# Exploring substitutions in a minibinder for a DUF2442 protein

The target is a DUF2442 domain-containing protein from Acidimicrobiales, possibly a single domain of the full protein. The site combines helices, strands and loops, offering a mix of aromatic rings, prolines and charged side chains.

Target sequence: MDASRPPQAVEVQARQPFKLWIRFDDGVSGIVDLAEWSTRGVFTAWSDVSFFRTAHVRPYGAIAWGQDDALELDPTSMYMDLTGKSFEDLHPKPWPDLVS

Starting minibinder, 86 residues: SIFTGRQYVPVASKGKDLLIVEVSLEGKTLTIRIGDDVFEFSVKDEEKFLEIVKEIAKKYDLDPDELRKRALSVIPRLVYAHKLSQ

Computed backbone of the complex, before any changes:
């Protein structure tokens, strides 16, 4: 993985209830459970099964829902959970290099 | 699909309610939104980011280390996507 490049989701499949199967471009894959978030704020949209089923990957490796990408979620924390890696493992460079 | 320049970040309050923080990048300016509060700062200004995190954590009764980690986790993608859109 490019040291400055965040984890890139390349495939996602909605699984009931409130689960995603995700594959990343380095071959890491797994199931994450989003149920804890499903009752709060913008994530309450996931209660509509048809909407949750629209889960898809954006060109920048994030996960989005809806035809207009109304809801988007960064899979970095999911990648860290699946691999046991920390944010510092993924992005070892200091803040100025991270954002340049 | 068009990248909108924002990411939603769920954080848990000490009362265990989940709050939503929105982090966005336009040009060189990061914006953090929570509730009615808006904080704008230069994407290069880590010190200001840390000050904002402390202020938000105090006001919204959040763990400042957890807030810092979760808000930071989306910044590489905001920057990466911004570069690709140019």
């Amino acid at each position: 993985m490019d040291a400055s490049r965040p984890p890139q989701a390349v495939e996602v499949q909605a699984r009931q209830p409130f689960k995603l199967w995700i594959r990343f471009d380095d071959g890491v894959s797994g199931i994450v459970d989003l149920a804890e978030w499903s009752t709060r704020g913008v994530f309450t949209a996931w209660s509509d099964v048809s909407f949750f089923r629209t889960a898809h990957v954006r060109p920048y490796g994030a996960i989005a829902w809806g035809q207009d990408d109304a809801l988007e979620l960064d899979p970095t924390s999911m990648y860290m959970d699946l691999t046991g890696k920390s944010f510092e493992d993924l992005h070892p460079k200091p803040w100025p290099d991270l954002v340049s | 699909s068009i990248f909108t320049g924002r990411q939603y970040v769920p954080v848990a309050s000490k009362g265990k309610d989940l709050l939503i923080v929105e982090v966005s990048l336009e040009g060189k300016t990061l914006t953090i939104r929570i509730g009615d509060d808006v904080f704008e700062f230069s994407v290069k200004d880590e010190e200001k980011f840390l000050e904002i995190v402390k202020e938000i954590a105090k006001k919204y009764d959040l763990d400042p280390d957890e807030l810092r980690k979760r808000a930071l986790s989306v910044i590489p993608r905001l920057v990466y996507a911004h570069k690709l859109s140019q």

All structures and binding changes here come from computer prediction, not measurement. Each trial makes two substitutions in the binder and is compared with the current lead, initially the starting design.

## Trial 1: Ser73Phe and Arg77Leu

In the binder's second helix, Ser73 only grazes the target, while Arg77 forms a salt bridge with target Asp74 and hydrogen bonds with target Pro7, Tyr60 and Thr76. How do hydrophobic replacements fare?

Prediction: The variant ranks far worse. Phe73 gains contacts, including target Pro6 and Leu90, but Leu77 loses the polar network, probably the greater cost.

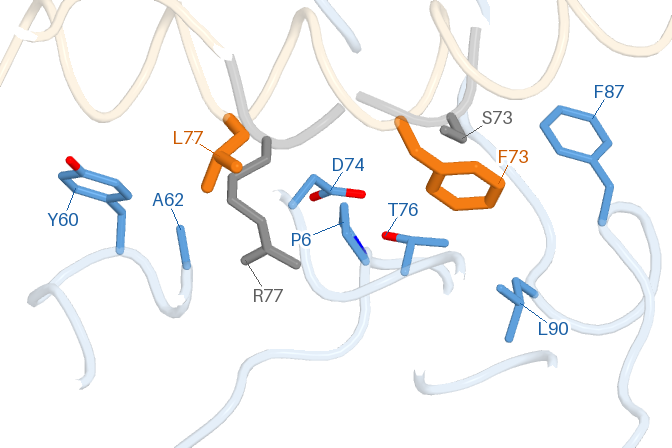
Ser73Phe and Arg77Leu near target Asp74 and Phe87, with old side chains gray, new ones orange and target residues blue. Only one of the repeated predictions is pictured each time, with dashes for its possible hydrogen bonds; the text counts only contacts that most of the models share.

## Trial 2: Val43Leu and Phe49Val

Binder loop residue Val43 hydrogen-bonds through its backbone to target Trp95, which Phe49 touches from the binder's first helix. What does resizing them do?

Prediction: It is expected to hurt. Both contacts persist, though valine may cover the tryptophan or fill the binder's core less well than phenylalanine.

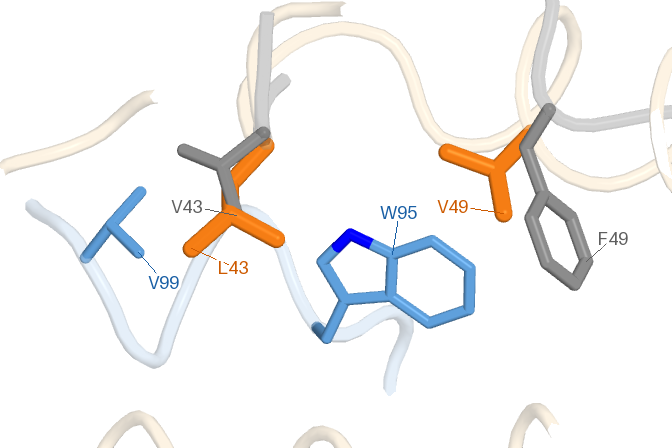
Val43Leu and Phe49Val beside target Trp95 and Val99.

## Trial 3: Tyr8Asp and Tyr80Lys

Tyr8, on the binder's first strand, lies against target Val42, Phe43 and Leu71. Tyr80, on its second helix, meets target Arg5, Pro6, Gln8 and Tyr60. Can charges replace these rings?

Prediction: Binding is predicted to weaken sharply. Asp8 makes a backbone hydrogen bond with target Glu72 but leaves the hydrophobic patch, and Lys80 only brushes target Gln8. Lost aromatic packing is the likely cause.

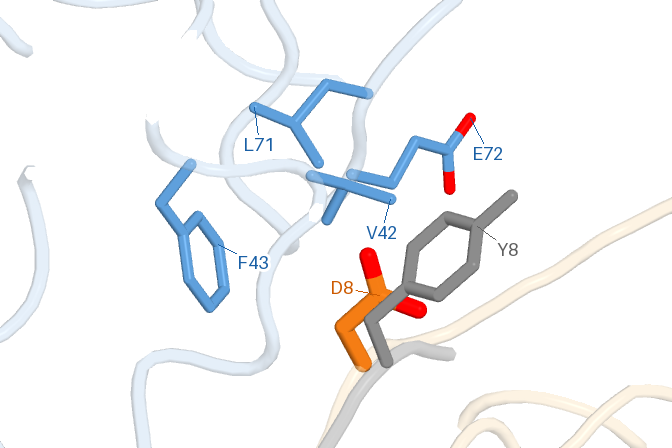
Tyr8Asp with target Val42, Phe43, Leu71 and Glu72.

## Trial 4: Ser1Ile and Lys83Tyr

At opposite ends of the binder chain, Ser1 hydrogen-bonds to target Asp69 and Lys83 to the backbone of target Ser100. What happens with bulkier residues?

Prediction: This pair ranks much worse. Neither newcomer holds a steady contact, and binder Gln7 loses its hydrogen bonds too, suggesting a wider loosening.

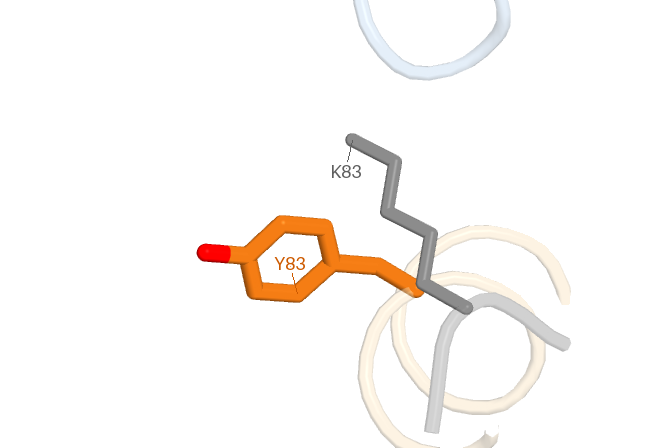
Lys83Tyr, with the old binder overlaid on the new pose and no target residue close enough to draw.

## Trial 5: Glu46Tyr and Arg77Leu

Glu46, in the binder's first helix, rests against target Trp95, while binder Arg77 pairs with target Asp74. What follows from removing both charges?

Prediction: The change is expected to hurt badly. Tyr46 keeps the tryptophan contact. Leu77 stays in the pocket, but without a salt bridge or hydrogen bonds, so occupying it seems insufficient.

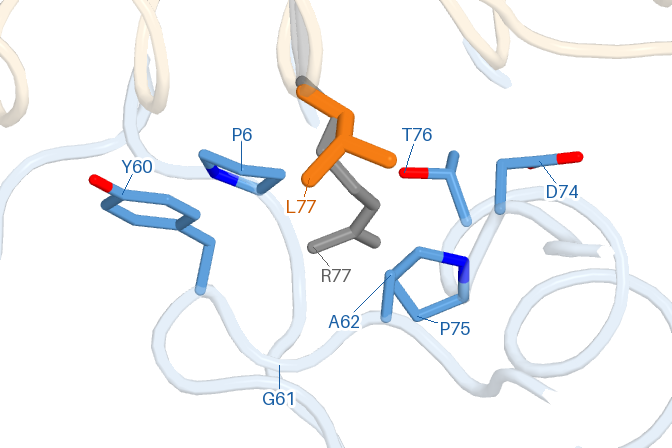
Arg77Leu among target Tyr60, Asp74, Pro75 and Thr76.

## Trial 6: Leu18Trp and Ala81Phe

Leu18, on the binder's second strand, touches target Trp37 and Arg40. Ala81, on its second helix, touches target Tyr60. Do large rings suit these spots?

Prediction: The design ranks worse. Trp18 adds a hydrogen bond to target Glu36 and Phe81 keeps its partner, but binder Gln7 loses its bond to target Glu72. The extra bulk may disturb the fit.

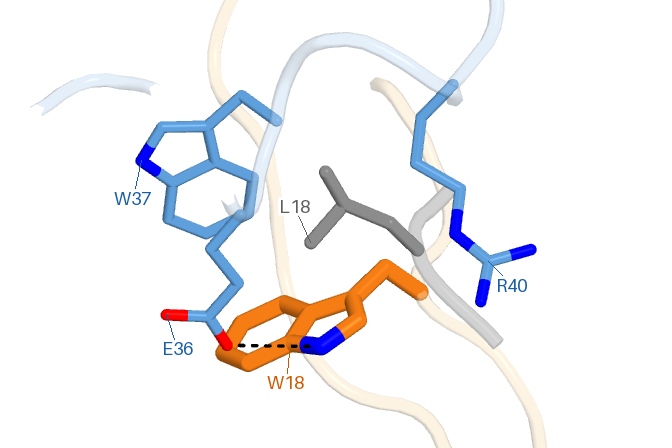
Leu18Trp beside target Glu36, Trp37 and Arg40.

## Trial 7: Val43Arg and Arg77Met

Binder Val43 contacts target Trp95 and Val99, and binder Arg77 bridges to target Asp74. What if the loop gains an arginine while the helix takes methionine?

Prediction: Much weaker binding is expected. Arg43 keeps the backbone bond but loses target Val99. Met77 reaches into the pocket, yet its uncharged chain cannot reproduce arginine's polar bonds, a likely penalty.

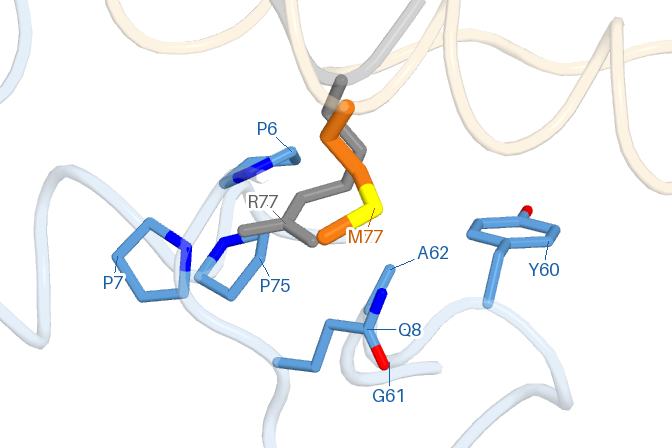
Arg77Met among target Pro6, Tyr60, Gly61 and Pro75.

## Trial 8: Gly5Lys and Pro76Ile

Gly5, on the binder's first strand, has no stable target partner. Pro76, in its second helix, meets target Phe87, His91 and Leu98. How does replacing them play out?

Prediction: The variant ranks better and becomes the current lead. Ile76 nestles against target Pro6, His91, Pro94 and Pro96, while Lys5 finds no steady partner. Isoleucine may suit this proline-rich surface, and removing a proline may steady the helix.

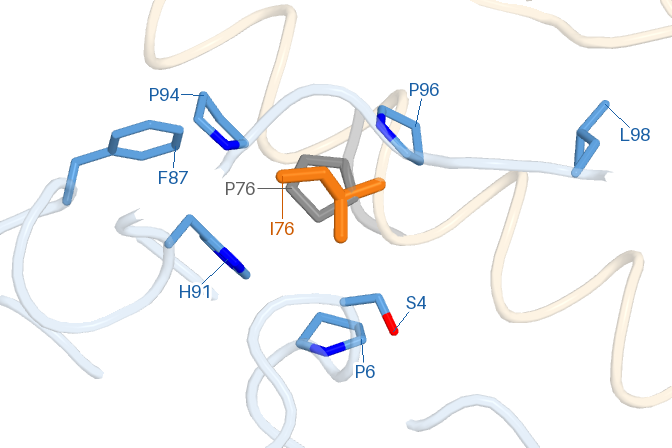
Pro76Ile near target Pro6, His91, Pro94 and Pro96.

## Trial 9: Pro10Ala and Ile20Pro

On the binder's strands, Pro10 touches target Trp37 and Phe43, and Ile20 touches target Arg40 and Phe43. What does relocating the proline do?

Prediction: It is expected to help, and both substitutions join the current lead. Ala10 retains target Trp37, and Pro20 keeps both partners. Binder Tyr8 gains a backbone hydrogen bond with target Asp74, perhaps reflecting better strand alignment.

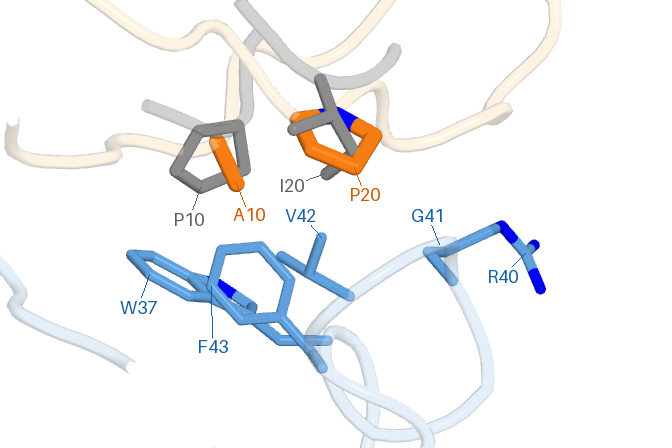
Pro10Ala and Ile20Pro with target Trp37, Arg40 and Phe43.

## Trial 10: Ala10Pro and Tyr80Trp

Binder Ala10 touches target Trp37, while binder Tyr80 lies against target Arg5, Pro6, Gln8 and Tyr60. What comes of restoring proline and enlarging the ring?

Prediction: Binding is predicted to weaken. Both positions keep their partners, but binder Thr4 loses hydrogen bonds to target Tyr60 and Glu72, possibly through a shift of the strand.

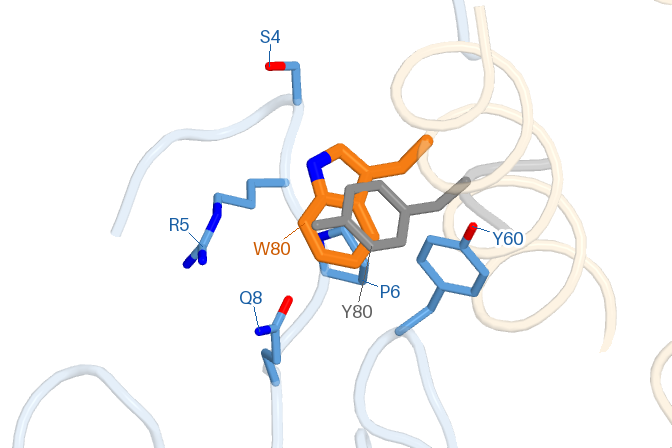
Tyr80Trp beside target Arg5, Pro6, Gln8 and Tyr60.

## Trial 11: Ala10Lys and Arg77Glu

Binder Ala10 sits against target Trp37, and binder Arg77 complements target Asp74. How does the site respond to one added charge and one reversed?

Prediction: The result ranks far worse. Lys10 leaves the tryptophan. Glu77 still hydrogen-bonds to target Thr76, but probably repels the nearby target Asp74.

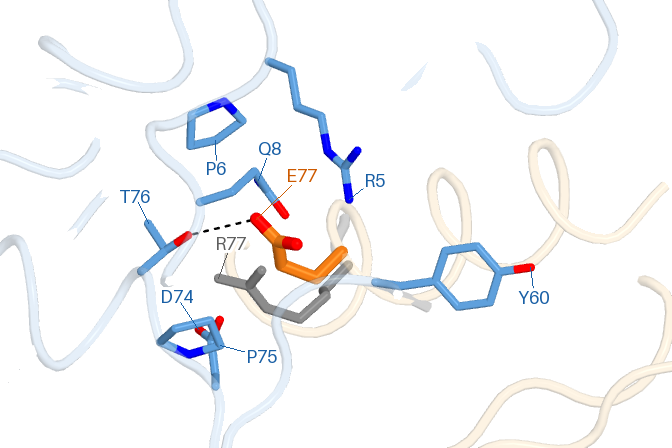
Arg77Glu near target Tyr60, Asp74 and Thr76.

## Trial 12: Gln7Tyr and Arg77Leu

Gln7, on the binder's first strand, leans on target Glu72, while binder Arg77 holds its network around target Asp74. Can tyrosine and leucine serve instead?

Prediction: A large loss in binding is expected. Tyr7 adds target Ala62, but Leu77 retains only target Pro6, again pointing to the missing arginine.

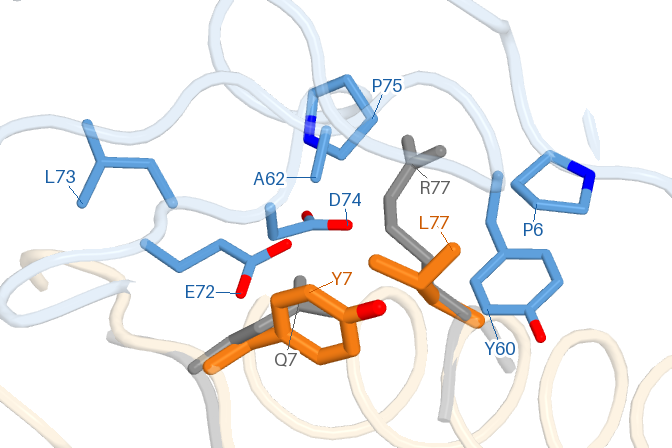
Gln7Tyr and Arg77Leu with target Pro6, Ala62, Glu72 and Asp74.

## Trial 13: Gln7Leu and Lys83Leu

Binder Gln7 touches target Glu72. Binder Lys83 now meets target Leu98 and hydrogen-bonds to the backbone of target Asp97. What do two leucines change?

Prediction: The ranking is about the same, so the current lead stays. Leu7 keeps its partner and Leu83 has no lasting contact, suggesting the lysine's bond is dispensable here.

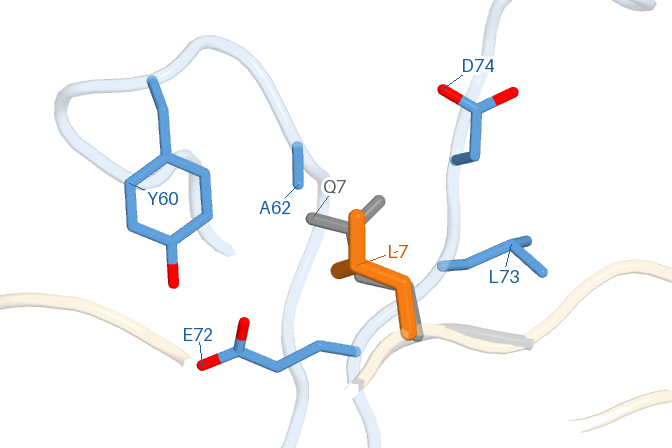
Gln7Leu near target Ala62, Glu72 and Asp74.

## Trial 14: Pro20Asp and Lys69Ile

Binder Pro20 contacts target Arg40 and Phe43. Lys69, in the binder's second helix, touches target Phe87 and pairs with target Glu88. What if one gains a charge and the other loses it?

Prediction: The pair is expected to hurt. Asp20 trades its partners for target Val42, and Ile69 keeps the ring contact without the salt bridge. Either loss could matter.

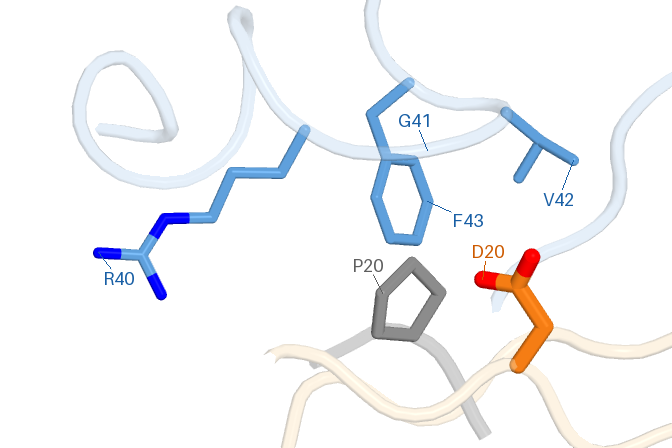
Pro20Asp beside target Arg40, Val42 and Phe43.

## Trial 15: Phe3Tyr and Thr4Ser

Near the binder's N-terminus, Phe3 skims target Arg58 and Tyr60, while Thr4 hydrogen-bonds to target Tyr60 and Glu72. How do chemically similar residues compare?

Prediction: Little change is expected, and neither substitution is kept. Tyr3 remains peripheral. Ser4 loses the backbone bond to target Tyr60 but still contacts both partners, which may suffice.

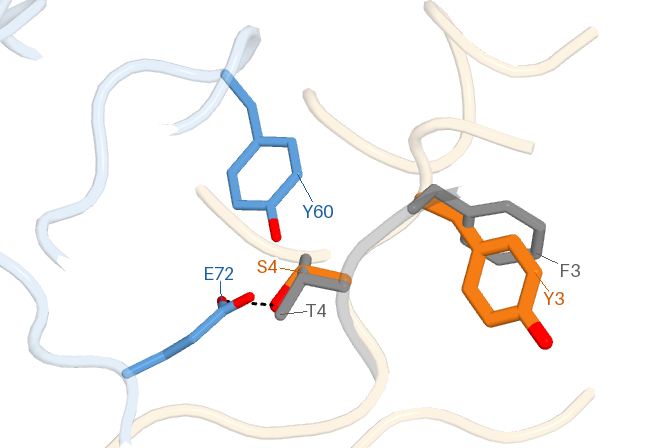
Phe3Tyr and Thr4Ser with target Tyr60 and Glu72.

## Trial 16: Gln7Leu and His82Tyr

Binder Gln7 rests on target Glu72, and His82, late in the binder's second helix, on target Leu98. What do less polar replacements bring?

Prediction: Binding is predicted to strengthen, making this the current lead. Leu7 keeps its contact and Tyr82 only grazes its partner, which explains little. The benefit may be indirect: binder Lys5 now hydrogen-bonds to target Tyr60 as binder Thr4 lets go.

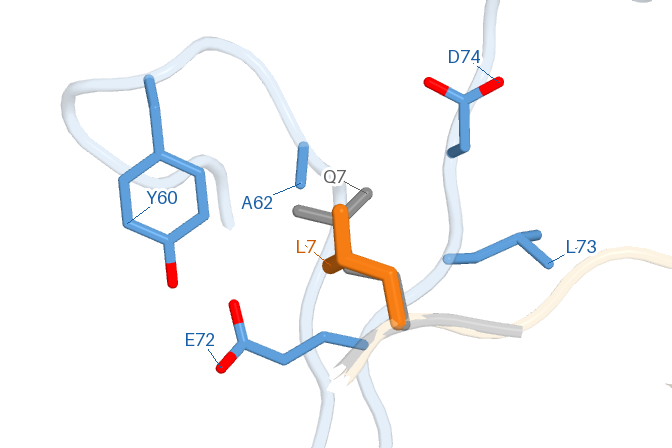
Gln7Leu among target Tyr60, Ala62 and Glu72.

## Trial 17: Pro20Lys and Ala81Phe

Binder Pro20 lies against target Arg40 and Phe43, and binder Ala81 against target Tyr60. How do longer side chains fare?

Prediction: They rank far worse. Lys20 shifts to target Val42, and Phe81 adds target Gln8. Binder Tyr8 loses its hydrophobic patch, a plausible cause that cannot be assigned to either substitution alone.

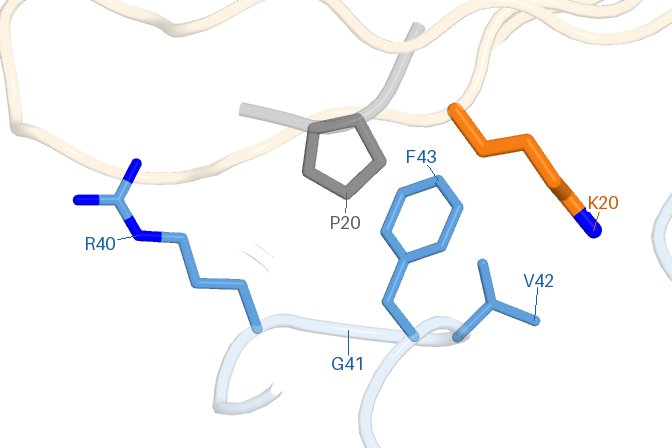
Pro20Lys near target Arg40, Val42 and Phe43.

## The resulting design

The best design comes from trial 16 and ranks far better than the start. It carries Gly5Lys, Gln7Leu, Pro10Ala, Ile20Pro, Pro76Ile and His82Tyr.

Final sequence: SIFTKRLYVAVASKGKDLLPVEVSLEGKTLTIRIGDDVFEFSVKDEEKFLEIVKEIAKKYDLDPDELRKRALSVIIRLVYAYKLSQ

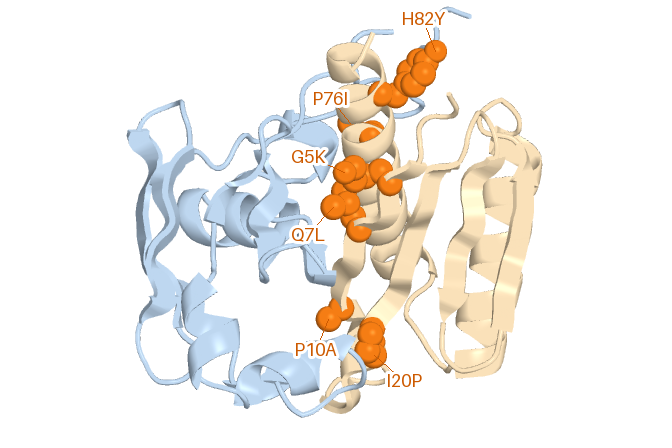
The final complex, with the target pale blue, the binder pale orange and side chains that differ from the start as orange spheres.

## What this target wants from a binder

Because substitutions come in pairs, individual preferences are inferences. The predictions most consistently favor arginine at binder position 77, pairing with target Asp74 and hydrogen-bonding to the nearby backbone. Along the same helix, they favor hydrophobic Ile76 among the target's prolines, aromatic Tyr80, small Ala81, and positive Lys69 near target Glu88.

On the binder's strands, they favor Tyr8 against target Val42, Phe43 and Leu71, with its backbone bonded to the target and compact Ala10 and Pro20 alongside. Binder Val43 and Phe49 are the preferred pair around target Trp95, while binder positions 3, 4 and 7 appear more tolerant.

The predictions argue against charges at binder positions 8, 10, 20 and 80, against large rings at 18 and 81, and above all against replacing Arg77 with a hydrophobic or acidic residue.